The target is integration host factor subunit alpha from an Acidobacteriota bacterium: MRRTGAPKAVTKEGFMIKAHLAQIVHETHGGMSQKDAKHLVETIIDLVKDRLTQGEAVKLSGFGSLRVMHRRSRVGRNPRDGSRIQLAPSKYVVFKPSRTIHF

The starting design is a 90-residue minibinder: EEEEEEDGGTITVYVPDADDNGDEKEALERLPEQIEKLIIKILSRLIENAMKSSDKEKKKILKKLLKILFKLAKKGKSGSSLDIDIDDDD

Backbone model:
Amino acid sequence: MRRTGAPKAVTKEGFMIKAHLAQIVHETHGGMSQKDAKHLVETIIDLVKDRLTQGEAVKLSGFGSLRVMHRRSRVGRNPRDGSRIQLAPSKYVVFKPSRTIHF
Amino acid sequence: EEEEEEDGGTITVYVPDADDNGDEKEALERLPEQIEKLIIKILSRLIENAMKSSDKEKKKILKKLLKILFKLAKKGKSGSSLDIDIDDDD
Repeated sequence: MRRTGAPKAVTKEGFMIKAHLAQIVHETHGGMSQKDAKHLVETIIDLVKDRLTQGEAVKLSGFGSLRVMHRRSRVGRNPRDGSRIQLAPSKYVVFKPSRTIHF
Repeated sequence: EEEEEEDGGTITVYVPDADDNGDEKEALERLPEQIEKLIIKILSRLIENAMKSSDKEKKKILKKLLKILFKLAKKGKSGSSLDIDIDDDD
């Protein structure tokens, strides 16, 4: 029952996962300090983020792929009265796992 | 926060639409945050699945994750495309 105790922890899920991943890297690699493992994790996240933001797909054969898709401006509806409204263009990020990886 | 669709294992995270006075400029500025959220979600699921596995499978999954991280770092430094085969030992 010790998932998180503090209200702040609920809003910091990403921070906890990065810290947990860094600990795993430190423990699994054996030759890397916790400080270096944390830096590696942050560097990888920033690298993938930058490449996807630039429109480049990230392909990890045997694991999955990440890409950014573009949604064009479109007409939507006001749910209150059904009137038509112009929706701004948007983007979304998709991860498609490899068949050899089970989530 | 937005609903996430999981269909056939695919994970999609939507960039929130702009508000009344927002526009595509603000949506584009949020794209890096949404990408990070997706990365975190993927990593969280991998870790959860590893924790449910036997100790032997957990170790195998974590070693594979580590291999992915090092190959990404290596490719990122060289400026090459991020097209990596995790079954390749290098």

The site combines a helical surface with exposed strand edges. The binder's first two helices lie against hydrophobic target residues, including I17, L21, I44, I45 and F63, with target K18 and K49 alongside. Its second strand pairs with the target backbone at K91, V93 and F95, and its third strand and the adjoining loops pair with target K59 and S61.

All structures and binding effects described here are computed, and none has been measured. Every substitution is in the binder. Each variant is built on and compared with the reference, the best design up to that point.

With G8N, predicted binding is improved. The loop glycine has no consistent partner, whereas the asparagine just reaches target P97. So light a contact hardly explains the gain, though replacing glycine may also restrain the loop. This variant becomes the reference.

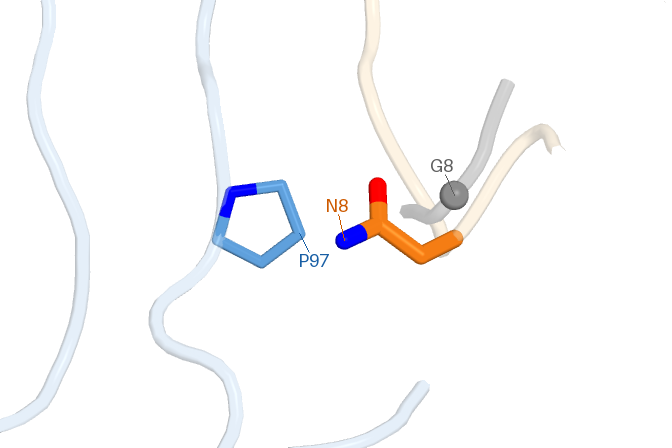
G8N near target P97, with the old side chain gray, the new one orange and target residues blue. Only one of the repeated predictions is pictured each time, with dashes for its possible hydrogen bonds; a bond that most other predictions lack is treated as absent in the text.

The pair Y14M and S44E is predicted to be harmful. Strand position 14 still lies against target Y92, and position 44 in the first helix against target I17, but binder L31 and L38 lose hydrophobic contacts. Either the missing aromatic ring or the new charge beside an isoleucine could be responsible.

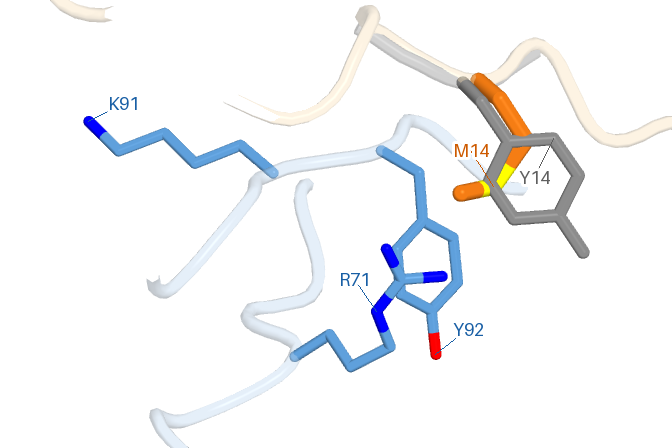
Y14M with target R71, K91 and Y92.

L38K with I42M makes a much poorer predicted binder. Both original residues face a hydrophobic patch from the first helix, L38 meeting target L66 and V93 to F95, and I42 meeting target F63, L66 and F95. The variant cannot be placed reliably on the target. Burying a lysine is a plausible cost, although the methionine may contribute.

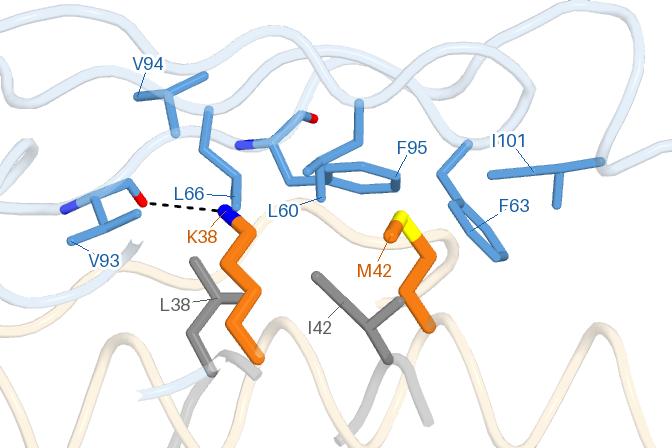
L38K and I42M with target residues including F63, L66, V93 and F95.

L43F leaves predicted binding essentially unchanged. The leucine, in the first helix, touches target I17 and L21, while the phenylalanine keeps only L21. A larger hydrophobic side chain appears to fit without adding anything, and the reference stays.

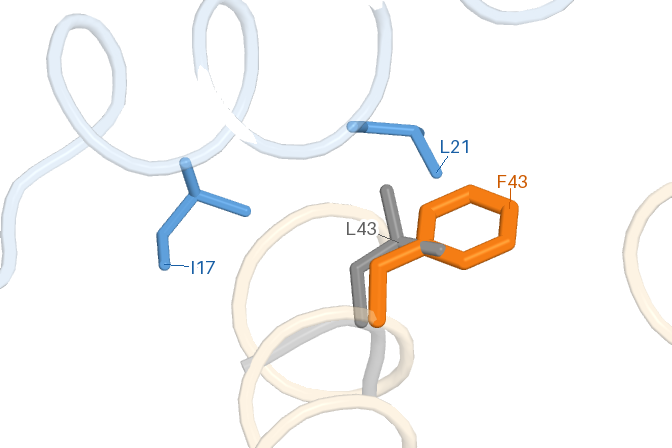
L43F with target I17 and L21.

Combining E36Y and S44I puts the design far behind in the prediction. In the reference, E36 in the first helix forms salt bridges with target K18 and K49, and S44 rests against target I17. No dependable binding arrangement emerges for the variant. Tyrosine cannot supply those salt bridges and isoleucine may crowd position 44, but the two effects cannot be separated.

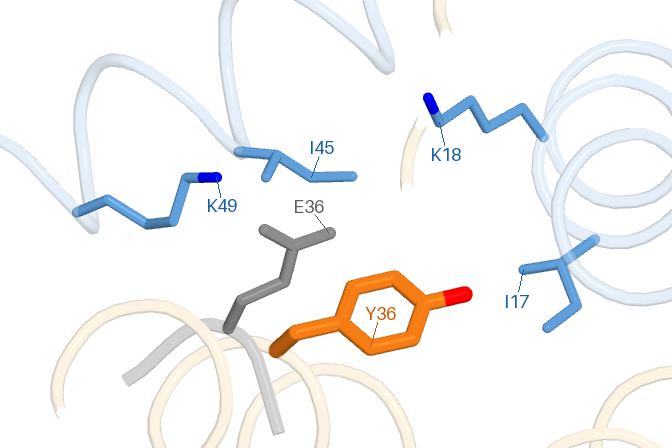
E36Y with target I17, K18, I45 and K49.

When L31E accompanies I42V, predicted binding is reduced. Position 31, in the first helix, exchanges contacts with target T53 and V68 for a salt bridge to target K91. The smaller valine keeps target F95 but no longer reaches F63 or L66, and binder V15 loses its backbone hydrogen bond to target K91. The new ion pair apparently does not repay these losses.

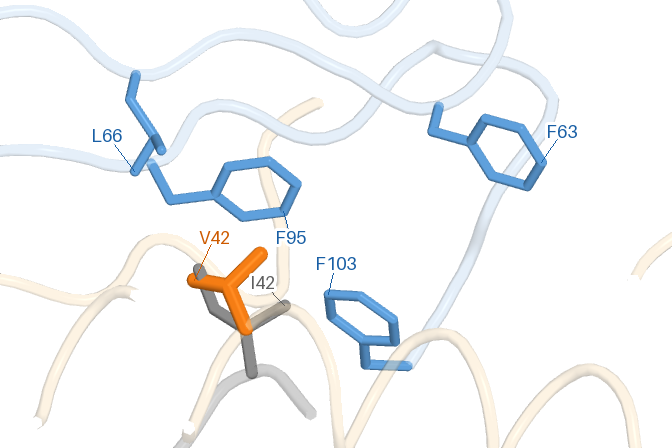
I42V with target F63, L66, F95 and F103.

I39M together with R45E is predicted to be very harmful. Both lie in the first helix, where I39 fits against target I45 and V48, and R45 against target F103. The variant's position on the target is uncertain, so the loss could reflect the more flexible methionine, the reversed charge or both.

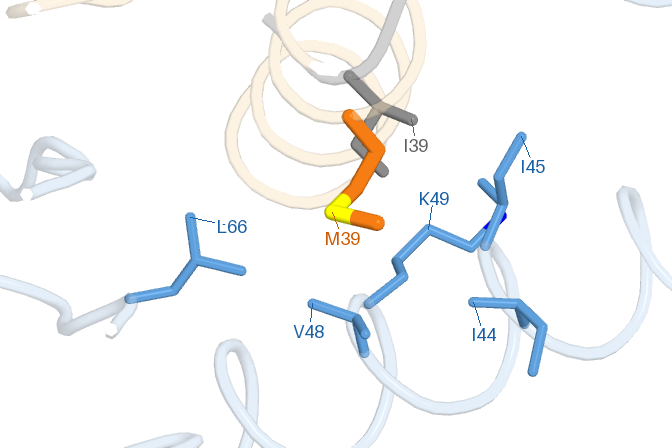
I39M with target I44, I45, V48, K49 and L66.

A variant carrying P32W and D85T comes out far behind in the prediction. The proline in the first helix only grazes target K49 and T53, whereas tryptophan lies against target K49 and D50. Position 85, in the third strand, stays beside target S61. Binder L31, I35 and L38 each lose a contact, perhaps because the bulky ring disturbs the helix's seating, though the threonine cannot be cleared.

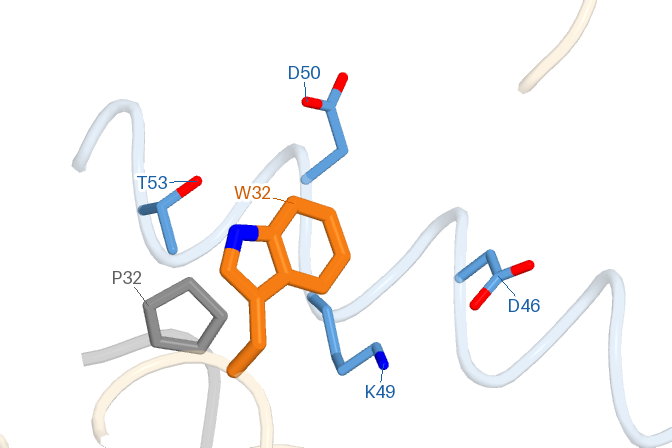
P32W with target D46, K49, D50 and T53.

V15Q plus D87N greatly reduces predicted binding. Of these two loop residues, V15 meets target K91 through both a backbone hydrogen bond and side-chain contact, while D87 only brushes target S61, G62 and T100. The modelled complex is too uncertain to show new contacts. Valine's stronger preference for an extended backbone could matter here.

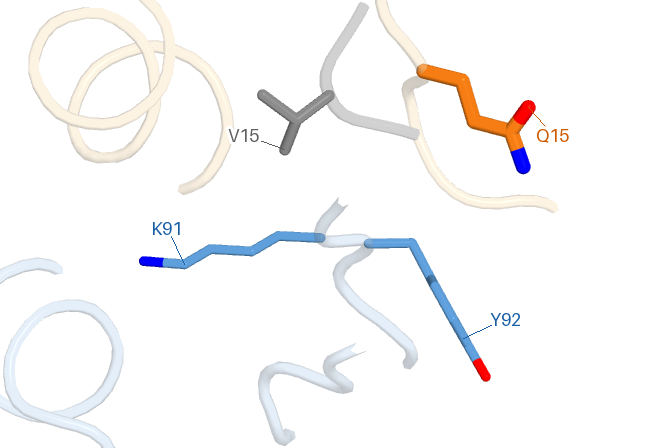
V15Q with target K91 and Y92, with the variant overlaid on the earlier design's pose.

E36Q and D85K give a far poorer predicted binder. Glutamine resembles glutamate in shape but lacks the charge that pairs with target K18 and K49. The lysine reverses the charge beside target S61. With no trustworthy model of the complex, the lost salt bridges are a suspect rather than a demonstrated cause.

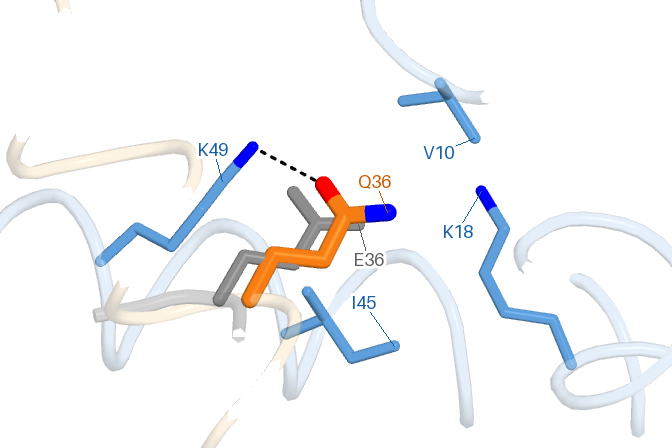
E36Q with target V10, K18, I45 and K49.

P32R with K52R is predicted to be helpful. Where proline made only glancing contacts, R32 forms a salt bridge with target D50 and lies along target K49, despite their like charges. Position 52, later in the same helix, has no lasting target contact before or after. The salt bridge, which tryptophan could not make, is the likeliest explanation, though it is not tested alone. Both substitutions enter the reference.

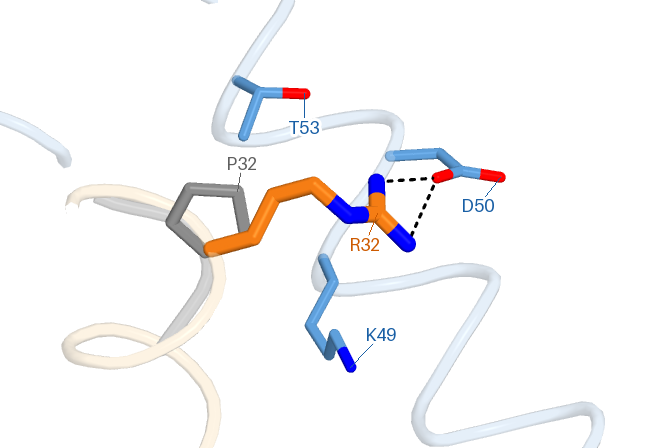
P32R with target K49, D50 and T53.

Introducing I42E and L69Y reduces predicted binding sharply. The glutamate keeps target F95 but loses F63. In the second helix, L69 touches target L21 and I44, whereas tyrosine meets target L40, T43 and I44, and the binder shifts on the target. A charge in the hydrophobic patch and extra bulk at position 69 could each force that movement.

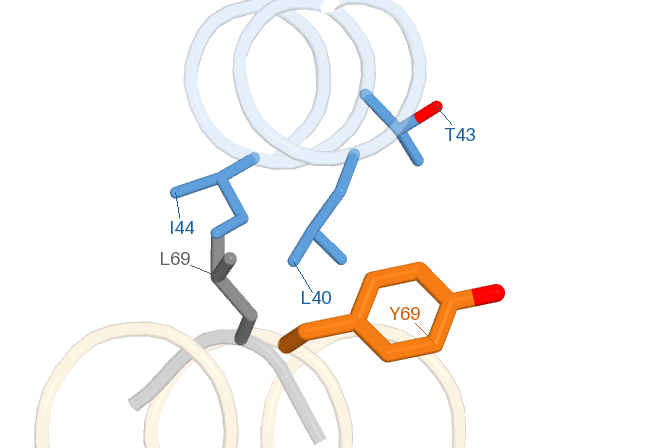
L69Y with target L40, T43 and I44, with the old binder overlaid on the new pose.

V15E and F70H together fall far behind in the prediction. Position 15 loses its backbone bond and side-chain contact with target K91, and only skims target S90. F70, in the second helix, sits firmly against target H29, M32 and L40, which the smaller, more polar histidine only brushes. Both losses may count.

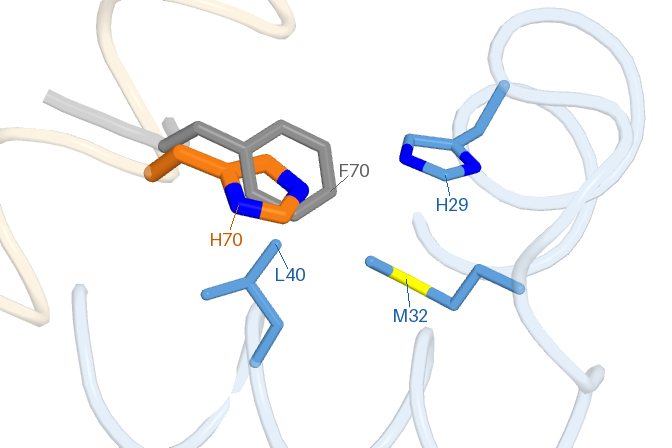
F70H with target H29, M32 and L40.

The combination of L46I and K63R is predicted to be harmless. Position 46, in the first helix, keeps target F63 but gives up F103, and position 63, in the second, has no regular target partner in either form. Both substitutions preserve side-chain character, which may explain the tolerance. Neither is carried forward.

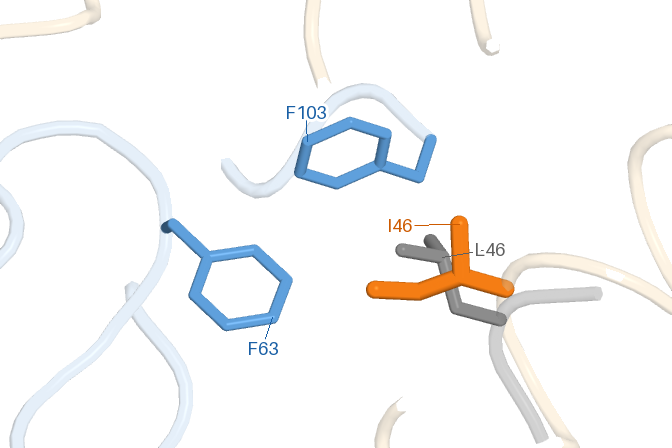
L46I with target F63 and F103.

With E4I and K64R, the design comes out ahead in the prediction. Position 4, in the first strand, stays clear of the target. K64, in the second helix, only grazes target G62 and I101, but arginine hydrogen-bonds to the backbone of target G62. Binder V13 and I42 also gain hydrophobic contacts. The new bond may help, as may isoleucine's preference for strands, and the reference takes both substitutions.

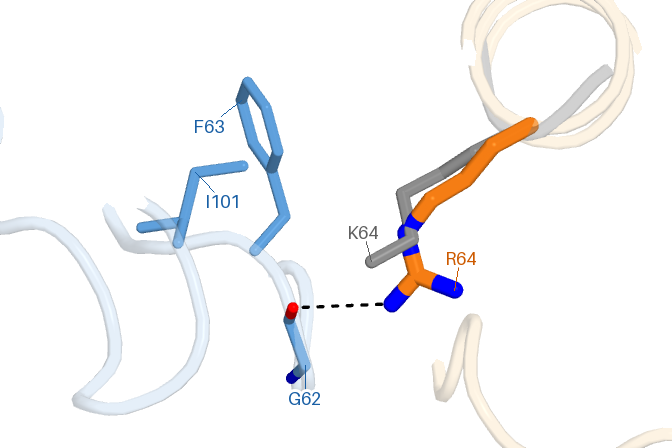
K64R with target G62, F63 and I101.

E36K alone is predicted to be severely harmful. The salt bridges to target K18 and K49 vanish, leaving only faint contacts with target V10, I45 and K49. This variant isolates position 36, and a positive charge near two lysines probably repels where glutamate attracted. The tyrosine and glutamine variants suggest that merely removing the negative charge may be costly too.

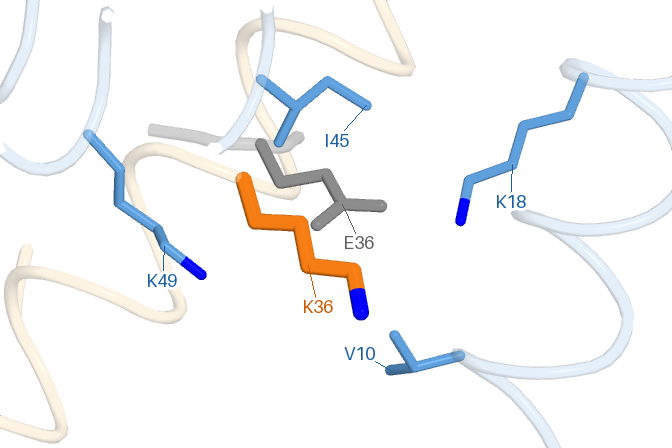
E36K with target V10, K18, I45 and K49.

Predicted binding is about the same with Y14F and S80E. Phenylalanine lies against target Y92 as tyrosine does, so the hydroxyl seems dispensable. Loop position 80 keeps its hydrogen bond to target R51, which uses the binder's backbone and so can survive a change of side chain. The reference is retained.

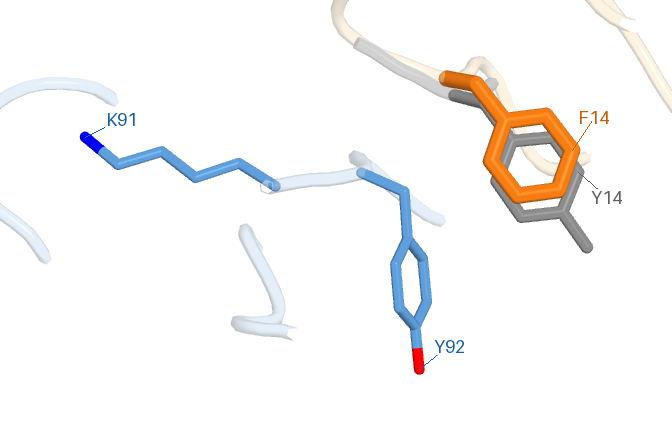
Y14F with target K91 and Y92.

M51E with K63R is neutral in the prediction. M51, in the first helix, has no persistent target contact, and glutamate only just reaches target H20. Position 63 again stays out of the interface. With so little changing at the target surface, the reference stands.

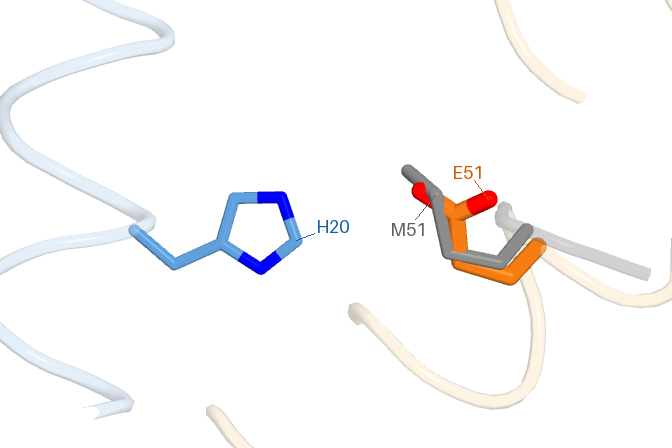
M51E with target H20.

Pairing Y14F with L46I makes no clear difference to predicted binding. Position 14 keeps target Y92, and isoleucine at 46 keeps target F63 and this time adds F103. Meanwhile binder R45 loses target F103, and binder R64 loses its bond to target G62. The gains and losses may offset each other, and the variant is not adopted.

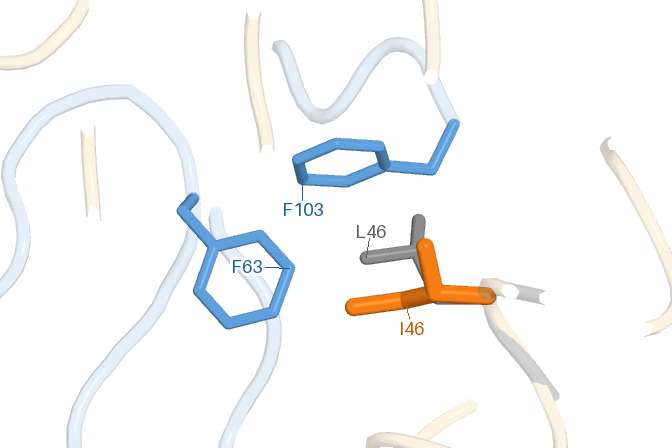
L46I with target F63 and F103.

The best design overall carries E4I, G8N, P32R, K52R and K64R. It is a far better predicted binder than the starting design, and its interface is modelled with confidence.

Its sequence is: EEEIEEDNGTITVYVPDADDNGDEKEALERLREQIEKLIIKILSRLIENAMRSSDKEKKKILKRLLKILFKLAKKGKSGSSLDIDIDDDD

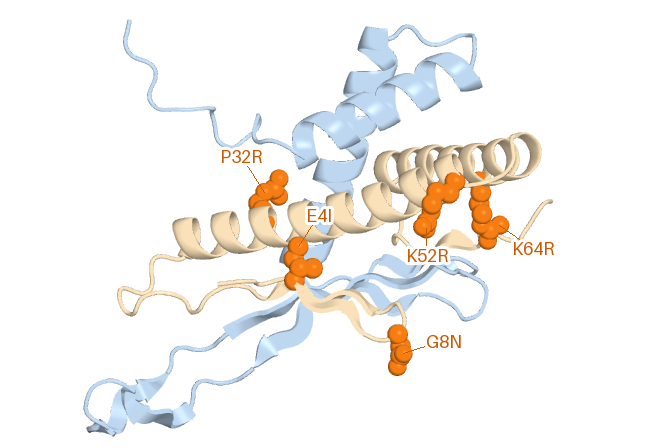
The final complex, with the target pale blue, the binder pale orange and side chains that differ from the start as orange spheres.

For this target, the predictions favor a hydrophobic helical face flanked by paired strands. Binder L31, I35, L38, I39, I42 and L43 carry the first helix's packing, and L69 and F70 anchor the second. Binder I11, V13 and V15 pair with one target strand edge, and L82, I84 and I86 with the other. Aromatic residues suit position 14, and modest hydrophobic exchanges are tolerated at 43 and 46.

The clearest preference is for glutamate at binder position 36, facing target K18 and K49. Asparagine at 8 is also favored, as are arginines at 32 and 64, reaching target D50 and the G62 backbone, although each arginine comes with a second substitution.

The predictions argue against lysine at binder position 36. Less directly, since the evidence comes from paired substitutions, they disfavor charges at 31, 38 and 42, polar replacements at 15 and 70, and bulky rings at 32 and 69.